# Designing a minibinder against an Aeromonas glutamyl-tRNA amidotransferase

The target was a protein from Aeromonas annotated as a glutamyl-tRNA amidotransferase, and the sequence used may represent just one domain. The site was a mostly helical surface that mixed charged and hydrophobic side chains and included a stretch of loop.

Target sequence: MTELSLLARIKADLLTARKARQANVVSVLNPLVAEASAPGFNDGKRESTDAEVVKVINGFISGIDLCIEKSGGKANESQEFELSLLKQYLPELMPHEELNGIIDGIISKGGYSKISDMKSIMSDLSVHAGRFDGKAAGELVKKKLLGNK

The starting design was a helical minibinder of 94 residues: SKEAKRIADNLLLQFLAGEVGEIVSKIEAKYGKQGSPALKELIKLKDSFVLQAYGGEVDEAKASLRKIMAILKDEYSDFDLADLVEIADKLLSD

Here is the predicted structure of the unmutated complex.
């Protein structure tokens, strides 16, 4: 049983898009493959791991999000397409209710109550890294710490 | 472990990227038409910080955050920075 790596899947999709002359897909995936290949190449010319590729994808998404912010917060049709295409390669995040329950458990078990506990709470939450967005998790923690006064 | 600490720091940096983004947006709303050099540098640092935090570049993100916090404390103390300063200082002193 052999599963393709994330990078191999993206490369295959790029090849398919080139053959189908899908310029909009090629314009996104070509630079993505280049950047996503670099971590592994620079470390002994190996294939980049799925985790390394996910970091590159998130970097691309963050760049697009910044461009949207600078344009007044409204994504144009091209930006919406690019985000949708990139996000399909990301692992699924845990449901909000699952994250909420994990955070409640951490706060209760650790006896956390103050905003200064944020570092400790995020450290405890880090065992689930990759399954949630750090900004979203931190906002939820902050709301729980400040809302329970 | 060193890697566990790096992962934890990166999560906190992602949260702080959001908080910095919000305060910079408020500063832009109040002072953006003046176009001051401090505000221009703050926006540039914020953009770099966001990308570094989500890119997992922990050391670079911490360096950007240190510069951001210096500008905020020196130039924009008229904004409510208490929670941001407390969290950022704890991360950066580590």
């Amino acid at each position: 049983m052999t599963e393709l790596s994330l990078l191999a899947r993206i490369k295959a999709d790029l090849l398919t898009a080139r053959k189908a002359r899908q310029a909009n897909v090629v314009s996104v995936l070509n630079p993505l493959v280049a950047e996503a290949s670099a971590p592994g190449f620079n470390d002994g010319k190996r294939e980049s791991t799925d985790a390394e590729v996910v970091k590159v994808i998130n970097g691309f998404i963050s760049g697009i999000d910044l461009c949207i912010e600078k344009s007044g917060g409204k994504a144009n049709e091209s930006q919406e397409f690019e985000l949708s295409l990139l996000k399909q390669y990301l692992p699924e995040l845990m449901p909000h209710e699952e994250l909420n329950g994990i955070i409640d458990g951490i706060i209760s078990k650790g006896g956390y109550s103050k905003i200064s506990d944020m570092k400790s709470i995020m450290s405890d939450l880090s065992v689930h890294a990759g399954r949630f967005d750090g900004k979203a998790a931190g906002e939820l923690v902050k709301k729980k710490l400040l809302g329970n006064k | 472990s060193k890697e566990a600490k790096r992962i934890a720091d990166n999560l906190l940096l992602q949260f702080l990227a959001g908080e910095v983004g919000e305060i910079v947006s408020k500063i832009e709303a109040k002072y953006g038409k003046q176009g001051s050099p401090a505000l221009k540098e703050l926006i540039k640092l914020k953009d770099s910080f966001v990308l570094q935090a989500y890119g997992g570049e922990v050391d670079e993100a911490k360096a950007s955050l240190r510069k951001i916090m210096a500008i905020l404390k020196d130039e924009y103390s008229d904004f409510d920075l208490a929670d941001l300063v407390e969290i950022a200082d704890k991360l950066l002193s580590d």

All structures and binding effects described here were computed, and none was measured in a laboratory. Each candidate was made from the running best and compared with it, beginning with the starting design.

## E22S

The E22S variant was predicted to bind on par with the running best. Glu22, in the binder's first helix, sat near the target's Glu139, while serine made no lasting contact. Removing a like-charge pairing brought no gain, which suggested that the repulsion cost little. Glu22 stayed.

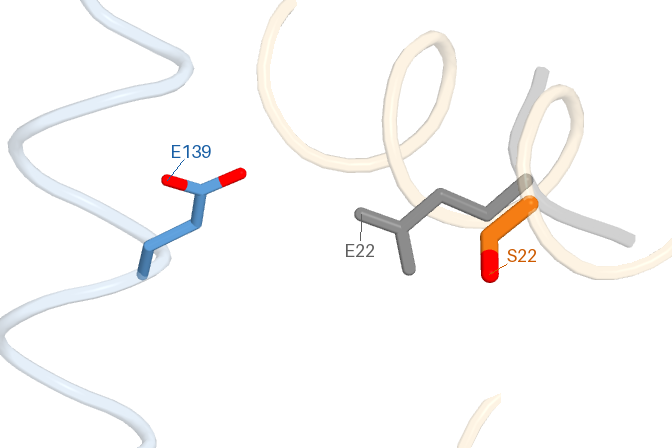
E22S near target Glu139, with the old side chain in gray, the new one in orange and target residues in blue. Throughout, dashed lines are the polar contacts of just the one model drawn; a bond that most other predictions lack is treated as absent in the text.

## K46Q

With K46Q, the binder's engagement with the target was expected to be impaired. Lys46, in the second helix, formed a salt bridge with the target's Glu69, and neutral glutamine lost touch with the target. Extra packing elsewhere apparently could not replace that charge pair, and the change was dropped.

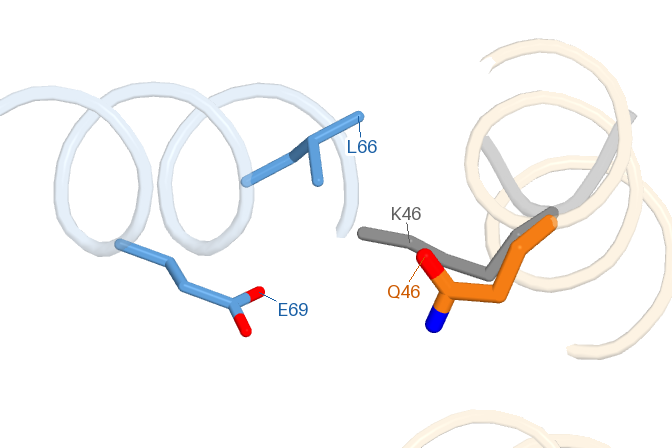
K46Q with target Leu66 and Glu69.

## F15Q

In the F15Q variant, predicted recognition of the target was far poorer than in the running best. Phe15, in the first helix, lay against the target's Met118 and Gly138. Glycine has no side chain, so it leaves room for a flat ring to settle against a helix. With glutamine, the binder could not be placed with confidence, suggesting that the ring was an anchor. Phe15 was kept.

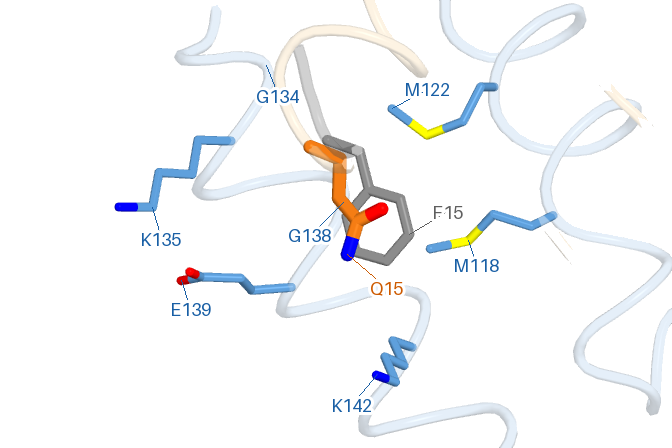
F15Q with target residues including Met118, Gly138 and Lys142.

## L11A/D83N

The L11A/D83N variant was predicted to bind more strongly than the running best. In the first helix, Leu11 had touched the target's Ser126 and Phe132, and alanine kept only Phe132. In the fourth helix, Asn83 rested on the target's Ile115 just as aspartate had. The binder's Phe15 also gained contact with target Lys142.

A smaller residue at 11 may have let the helix settle, or a neutral one at 83 may have suited its hydrophobic neighbor. Neither change was tested alone, and both were carried forward.

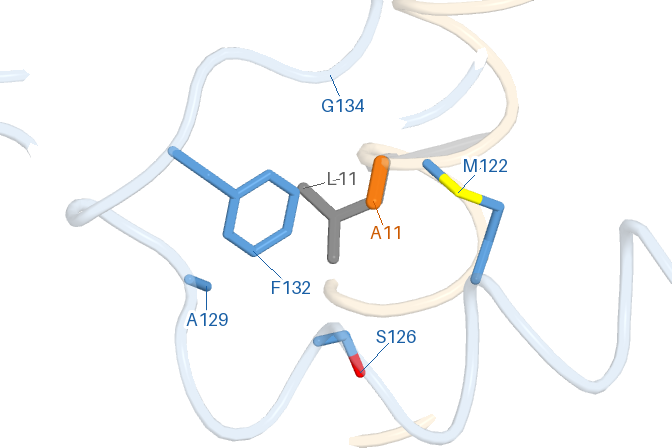
L11A with target residues including Met122, Ser126 and Phe132.

## V50R

Once the binder took on V50R, its modelled engagement was enhanced. Val50, in the second helix, had no stable partner on the target, whereas the long, positive arginine formed a salt bridge with target Glu69. The binder's Lys46 gave up its own bridge to that residue, and Phe15 added contact with target Glu139. Arginine may have been better placed than the lysine to serve this acid. The candidate became the running best.

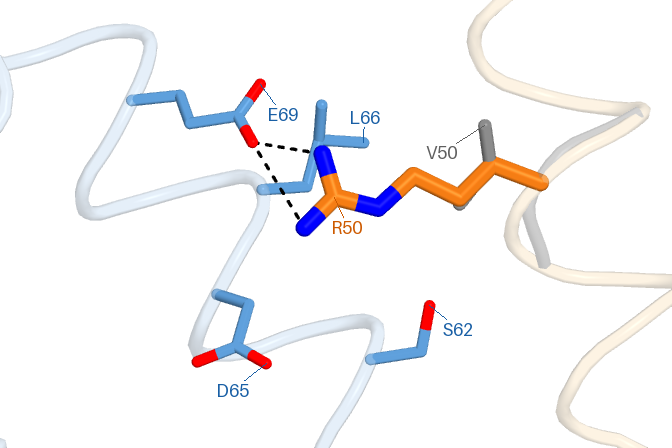
V50R with target Ser62, Asp65, Leu66 and Glu69.

## A11V

In the A11V variant, predicted recognition was about equal to that of the running best. Valine kept alanine's contact with target Phe132 and also reached Met122 and Ser126. Elsewhere, the binder's Tyr54 gained a hydrogen bond to the backbone of target Lys135, while Phe15 lost contact with target Glu139. The gains and the loss may have offset each other, and Ala11 remained.

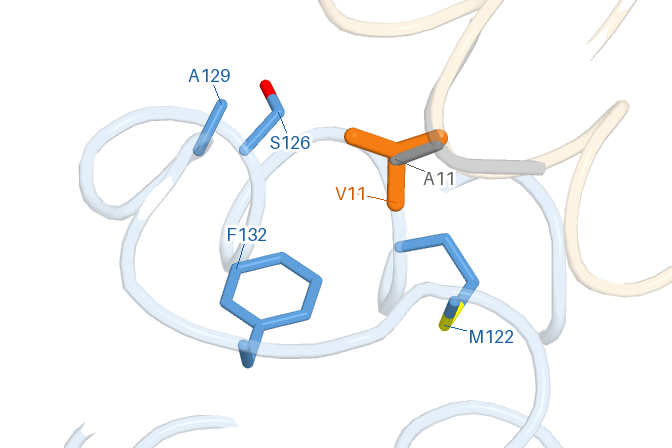
A11V with target Met122, Ser126, Ala129 and Phe132.

## K26E

The K26E variant was expected to bind about as well as the running best. Neither lysine nor glutamate at this first-helix position made a consistent contact with the target, which probably explained why reversing the charge mattered so little. The binder's Asp47 came near the like-charged target Glu69 without evident cost. The change was not adopted.

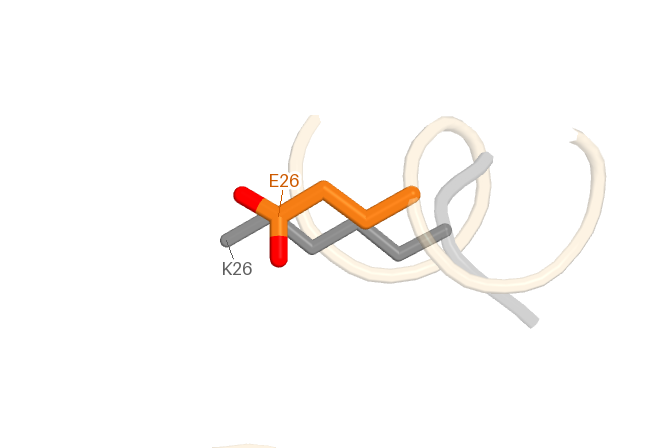
K26E, with no target residue close enough to be drawn.

## D47N

With D47N, engagement was predicted to suffer. Asp47, in the second helix, leaned on the target's Leu66 and formed a salt bridge with its Lys70. Asparagine, similar in shape but neutral, kept the packing and lost the bridge.

The binder's Lys46 and Arg50 gained bridges to target Glu69 and Asp65, respectively, yet these did not make up the difference. The pairing with Lys70 seemed especially valuable, and Asp47 was retained.

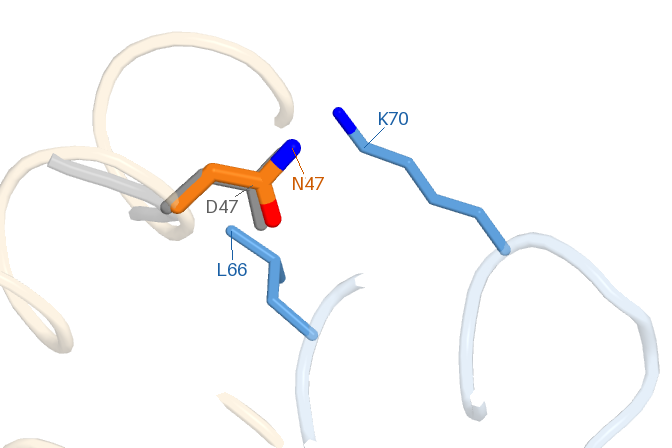
D47N with target Leu66 and Lys70.

## R50N

In the R50N variant, computed recognition was poorer than in the running best. Asparagine gave up the salt bridge to target Glu69 and only grazed Ser62 and Lys135. The binder's Tyr54 gained a hydrogen bond to the target backbone, but Phe15 lost contact with target Glu139. Polarity alone was apparently not enough at position 50, which seemed to need reach and positive charge. Arg50 stayed.

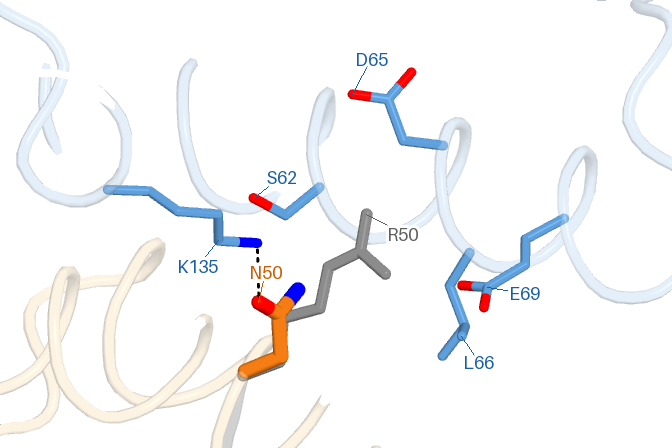
R50N with target residues including Ser62, Glu69 and Lys135.

## Q14A

The Q14A variant was predicted to show weaker binding than the running best. Gln14, in the first helix, rested on target Gly134 and hydrogen-bonded to its backbone. Alanine still touched the glycine, but a methyl group cannot make that bond. The binder's Tyr54 also lost its hydrogen bond and packing with target Asp133, so the glutamine may have helped organize this part of the interface. The change was set aside.

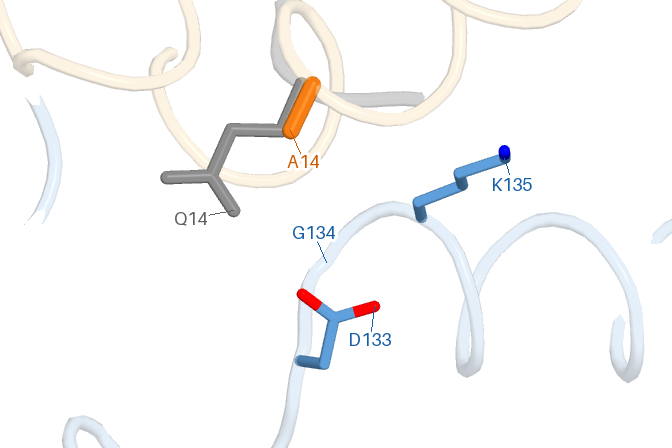
Q14A with target Asp133, Gly134 and Lys135.

## F15D

With F15D, modelled engagement was severely impaired. The phenylalanine ring had by then spanned the target's Met118, Gly138, Glu139 and Lys142. Aspartate touched Gly138 and formed a salt bridge with Lys142, but no longer packed against the rest. As with glutamine, a polar group seemed a poor substitute for a broad hydrophobic face, even with a charge partner available. Phe15 remained.

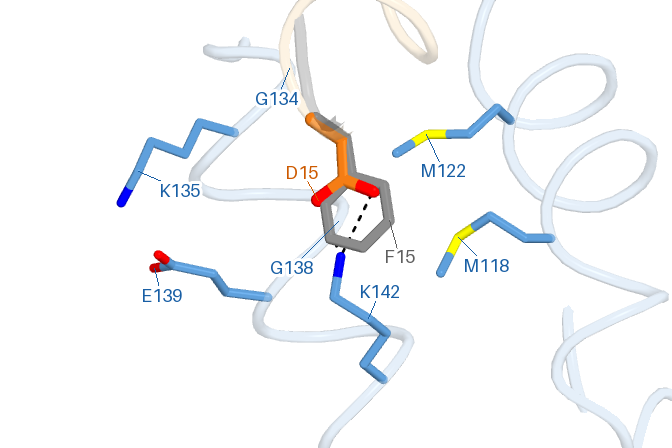
F15D with target residues including Met118, Gly138, Glu139 and Lys142.

## L51H/L91Y

In the L51H/L91Y variant, predicted recognition fell far below that of the running best. Leu51, in the second helix, had packed against the target's Ser62 and Leu66. Histidine touched Gly59 and hydrogen-bonded to Ser62, but left Leu66. In the fourth helix, Tyr91 pressed against target Lys119, which leucine had only brushed.

The binder's Phe15, Tyr54 and Lys90 each lost some packing, while its Ile7 and Ala8 gained some. Either the lost leucine contact or the bulky tyrosine could have shifted the fit. The two effects could not be separated, and neither change was kept.

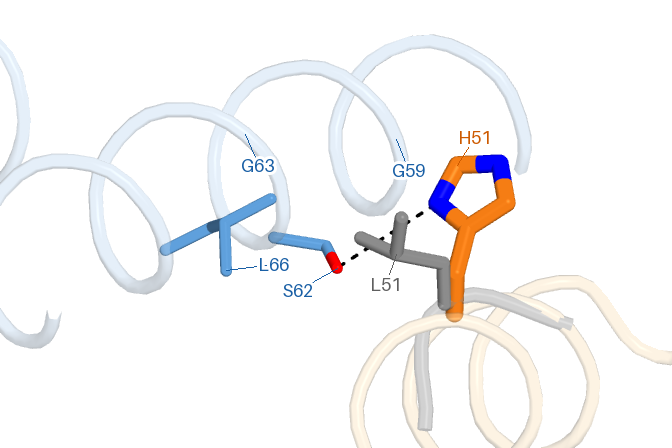
L51H with target Gly59, Ser62, Gly63 and Leu66.

## R50A/I87V

The R50A/I87V variant was expected to bind more weakly than the running best. Alanine at 50 lost the salt bridge to target Glu69, although the binder's Lys46 took it up again. In the fourth helix, Val87 kept isoleucine's contacts with target Ile115 and Met118, while nearby Lys90 lost its packing on target Lys119. Losing the arginine was a plausible cause, given R50N, but the valine could also have contributed. Both changes were discarded.

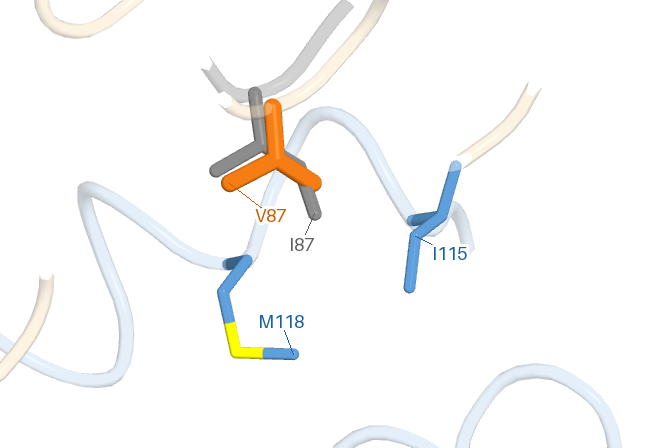
I87V with target Ile115 and Met118.

## I7E

With I7E, the binder's engagement was predicted to improve. Ile7, early in the first helix, had only skimmed the target's Ser126 and Ala129. Glutamate packed against Ala129 and formed a salt bridge with target Lys55. A lightly used hydrophobic side chain had given way to a charge pair with no other contact lost, which likely explained the gain. This candidate became the running best.

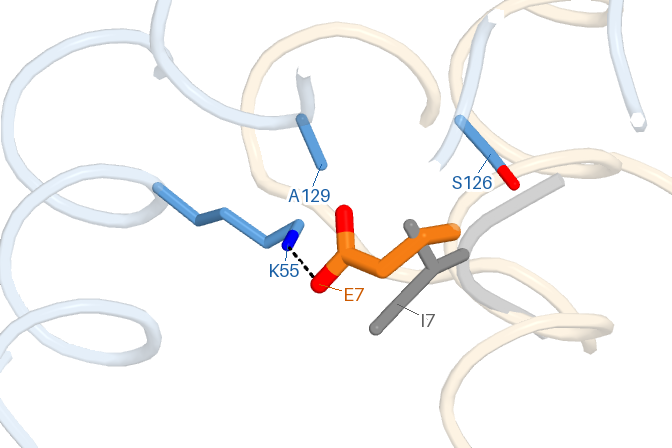
I7E with target Lys55, Ser126 and Ala129.

## N83L

In the N83L variant, computed recognition roughly matched that of the running best. Leucine kept asparagine's contact with target Ile115 and also reached Lys142. The binder's Leu12 gained packing on target Met122, but Glu19 lost its packing on Lys142. The added hydrophobic surface seemed mainly to rearrange contacts, and Asn83 stayed.

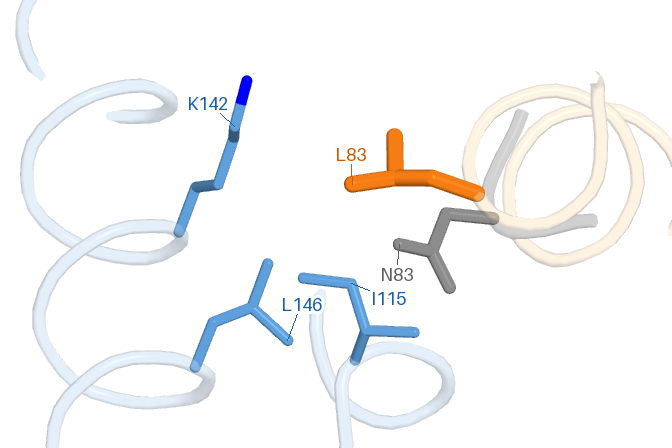
N83L with target Ile115, Lys142 and Leu146.

## R6A

The R6A variant was predicted to bind on par with the running best. Position 6, in the first helix, held no steady contact with the target as either arginine or alanine, so there was probably little to lose or gain. Arg6 was left in place.

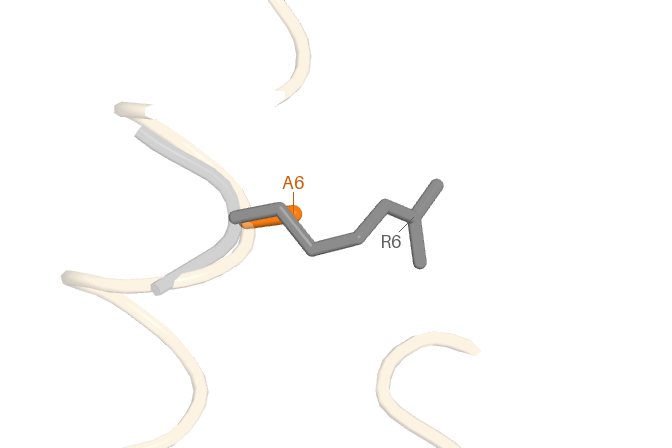
R6A, with no target residue near enough to be shown.

## The best design

The best design carried I7E/L11A/V50R/D83N. It was predicted to bind far better than the starting design, and its interface was modelled with confidence.

Final sequence: SKEAKREADNALLQFLAGEVGEIVSKIEAKYGKQGSPALKELIKLKDSFRLQAYGGEVDEAKASLRKIMAILKDEYSDFDLANLVEIADKLLSD

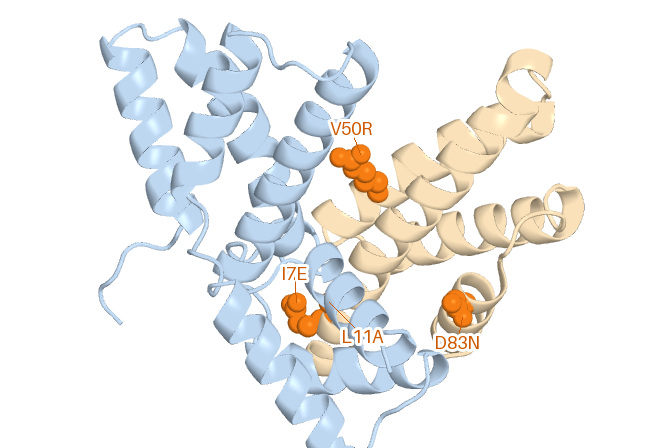
The final complex, with the target in pale blue, the binder in pale orange and side chains that differ from the start as orange spheres.

## What this target wants from a binder

The predictions favored a large hydrophobic ring at binder position 15, over the target's Met118 and Gly138, with Gln14 beside it bonding to the backbone of target Gly134. They also favored well-placed charges on the binder: Glu7 for target Lys55, Asp47 for target Lys70, and Arg50 for target Glu69. Before the arginine arrived, the binder's Lys46 had filled that role.

The binder's Leu51 and Ile87 supplied hydrophobic packing against target Leu66 and Ile115, although neither was changed alone. Its Tyr54 hydrogen-bonded to target Asp133, and its Glu19 and Asp94 paired with target Lys142 and Lys119, but these residues were never varied. Alanine or valine served at binder position 11, and asparagine or leucine at 83, while positions 6, 22 and 26 tolerated the changes tried.

The predictions argued against polar replacements for the ring at 15, trimming away the hydrogen bond at 14, neutralizing 47 or 50, and combining histidine at 51 with tyrosine at 91. A new contact did not reliably improve predicted binding, especially when it came at the expense of an existing one.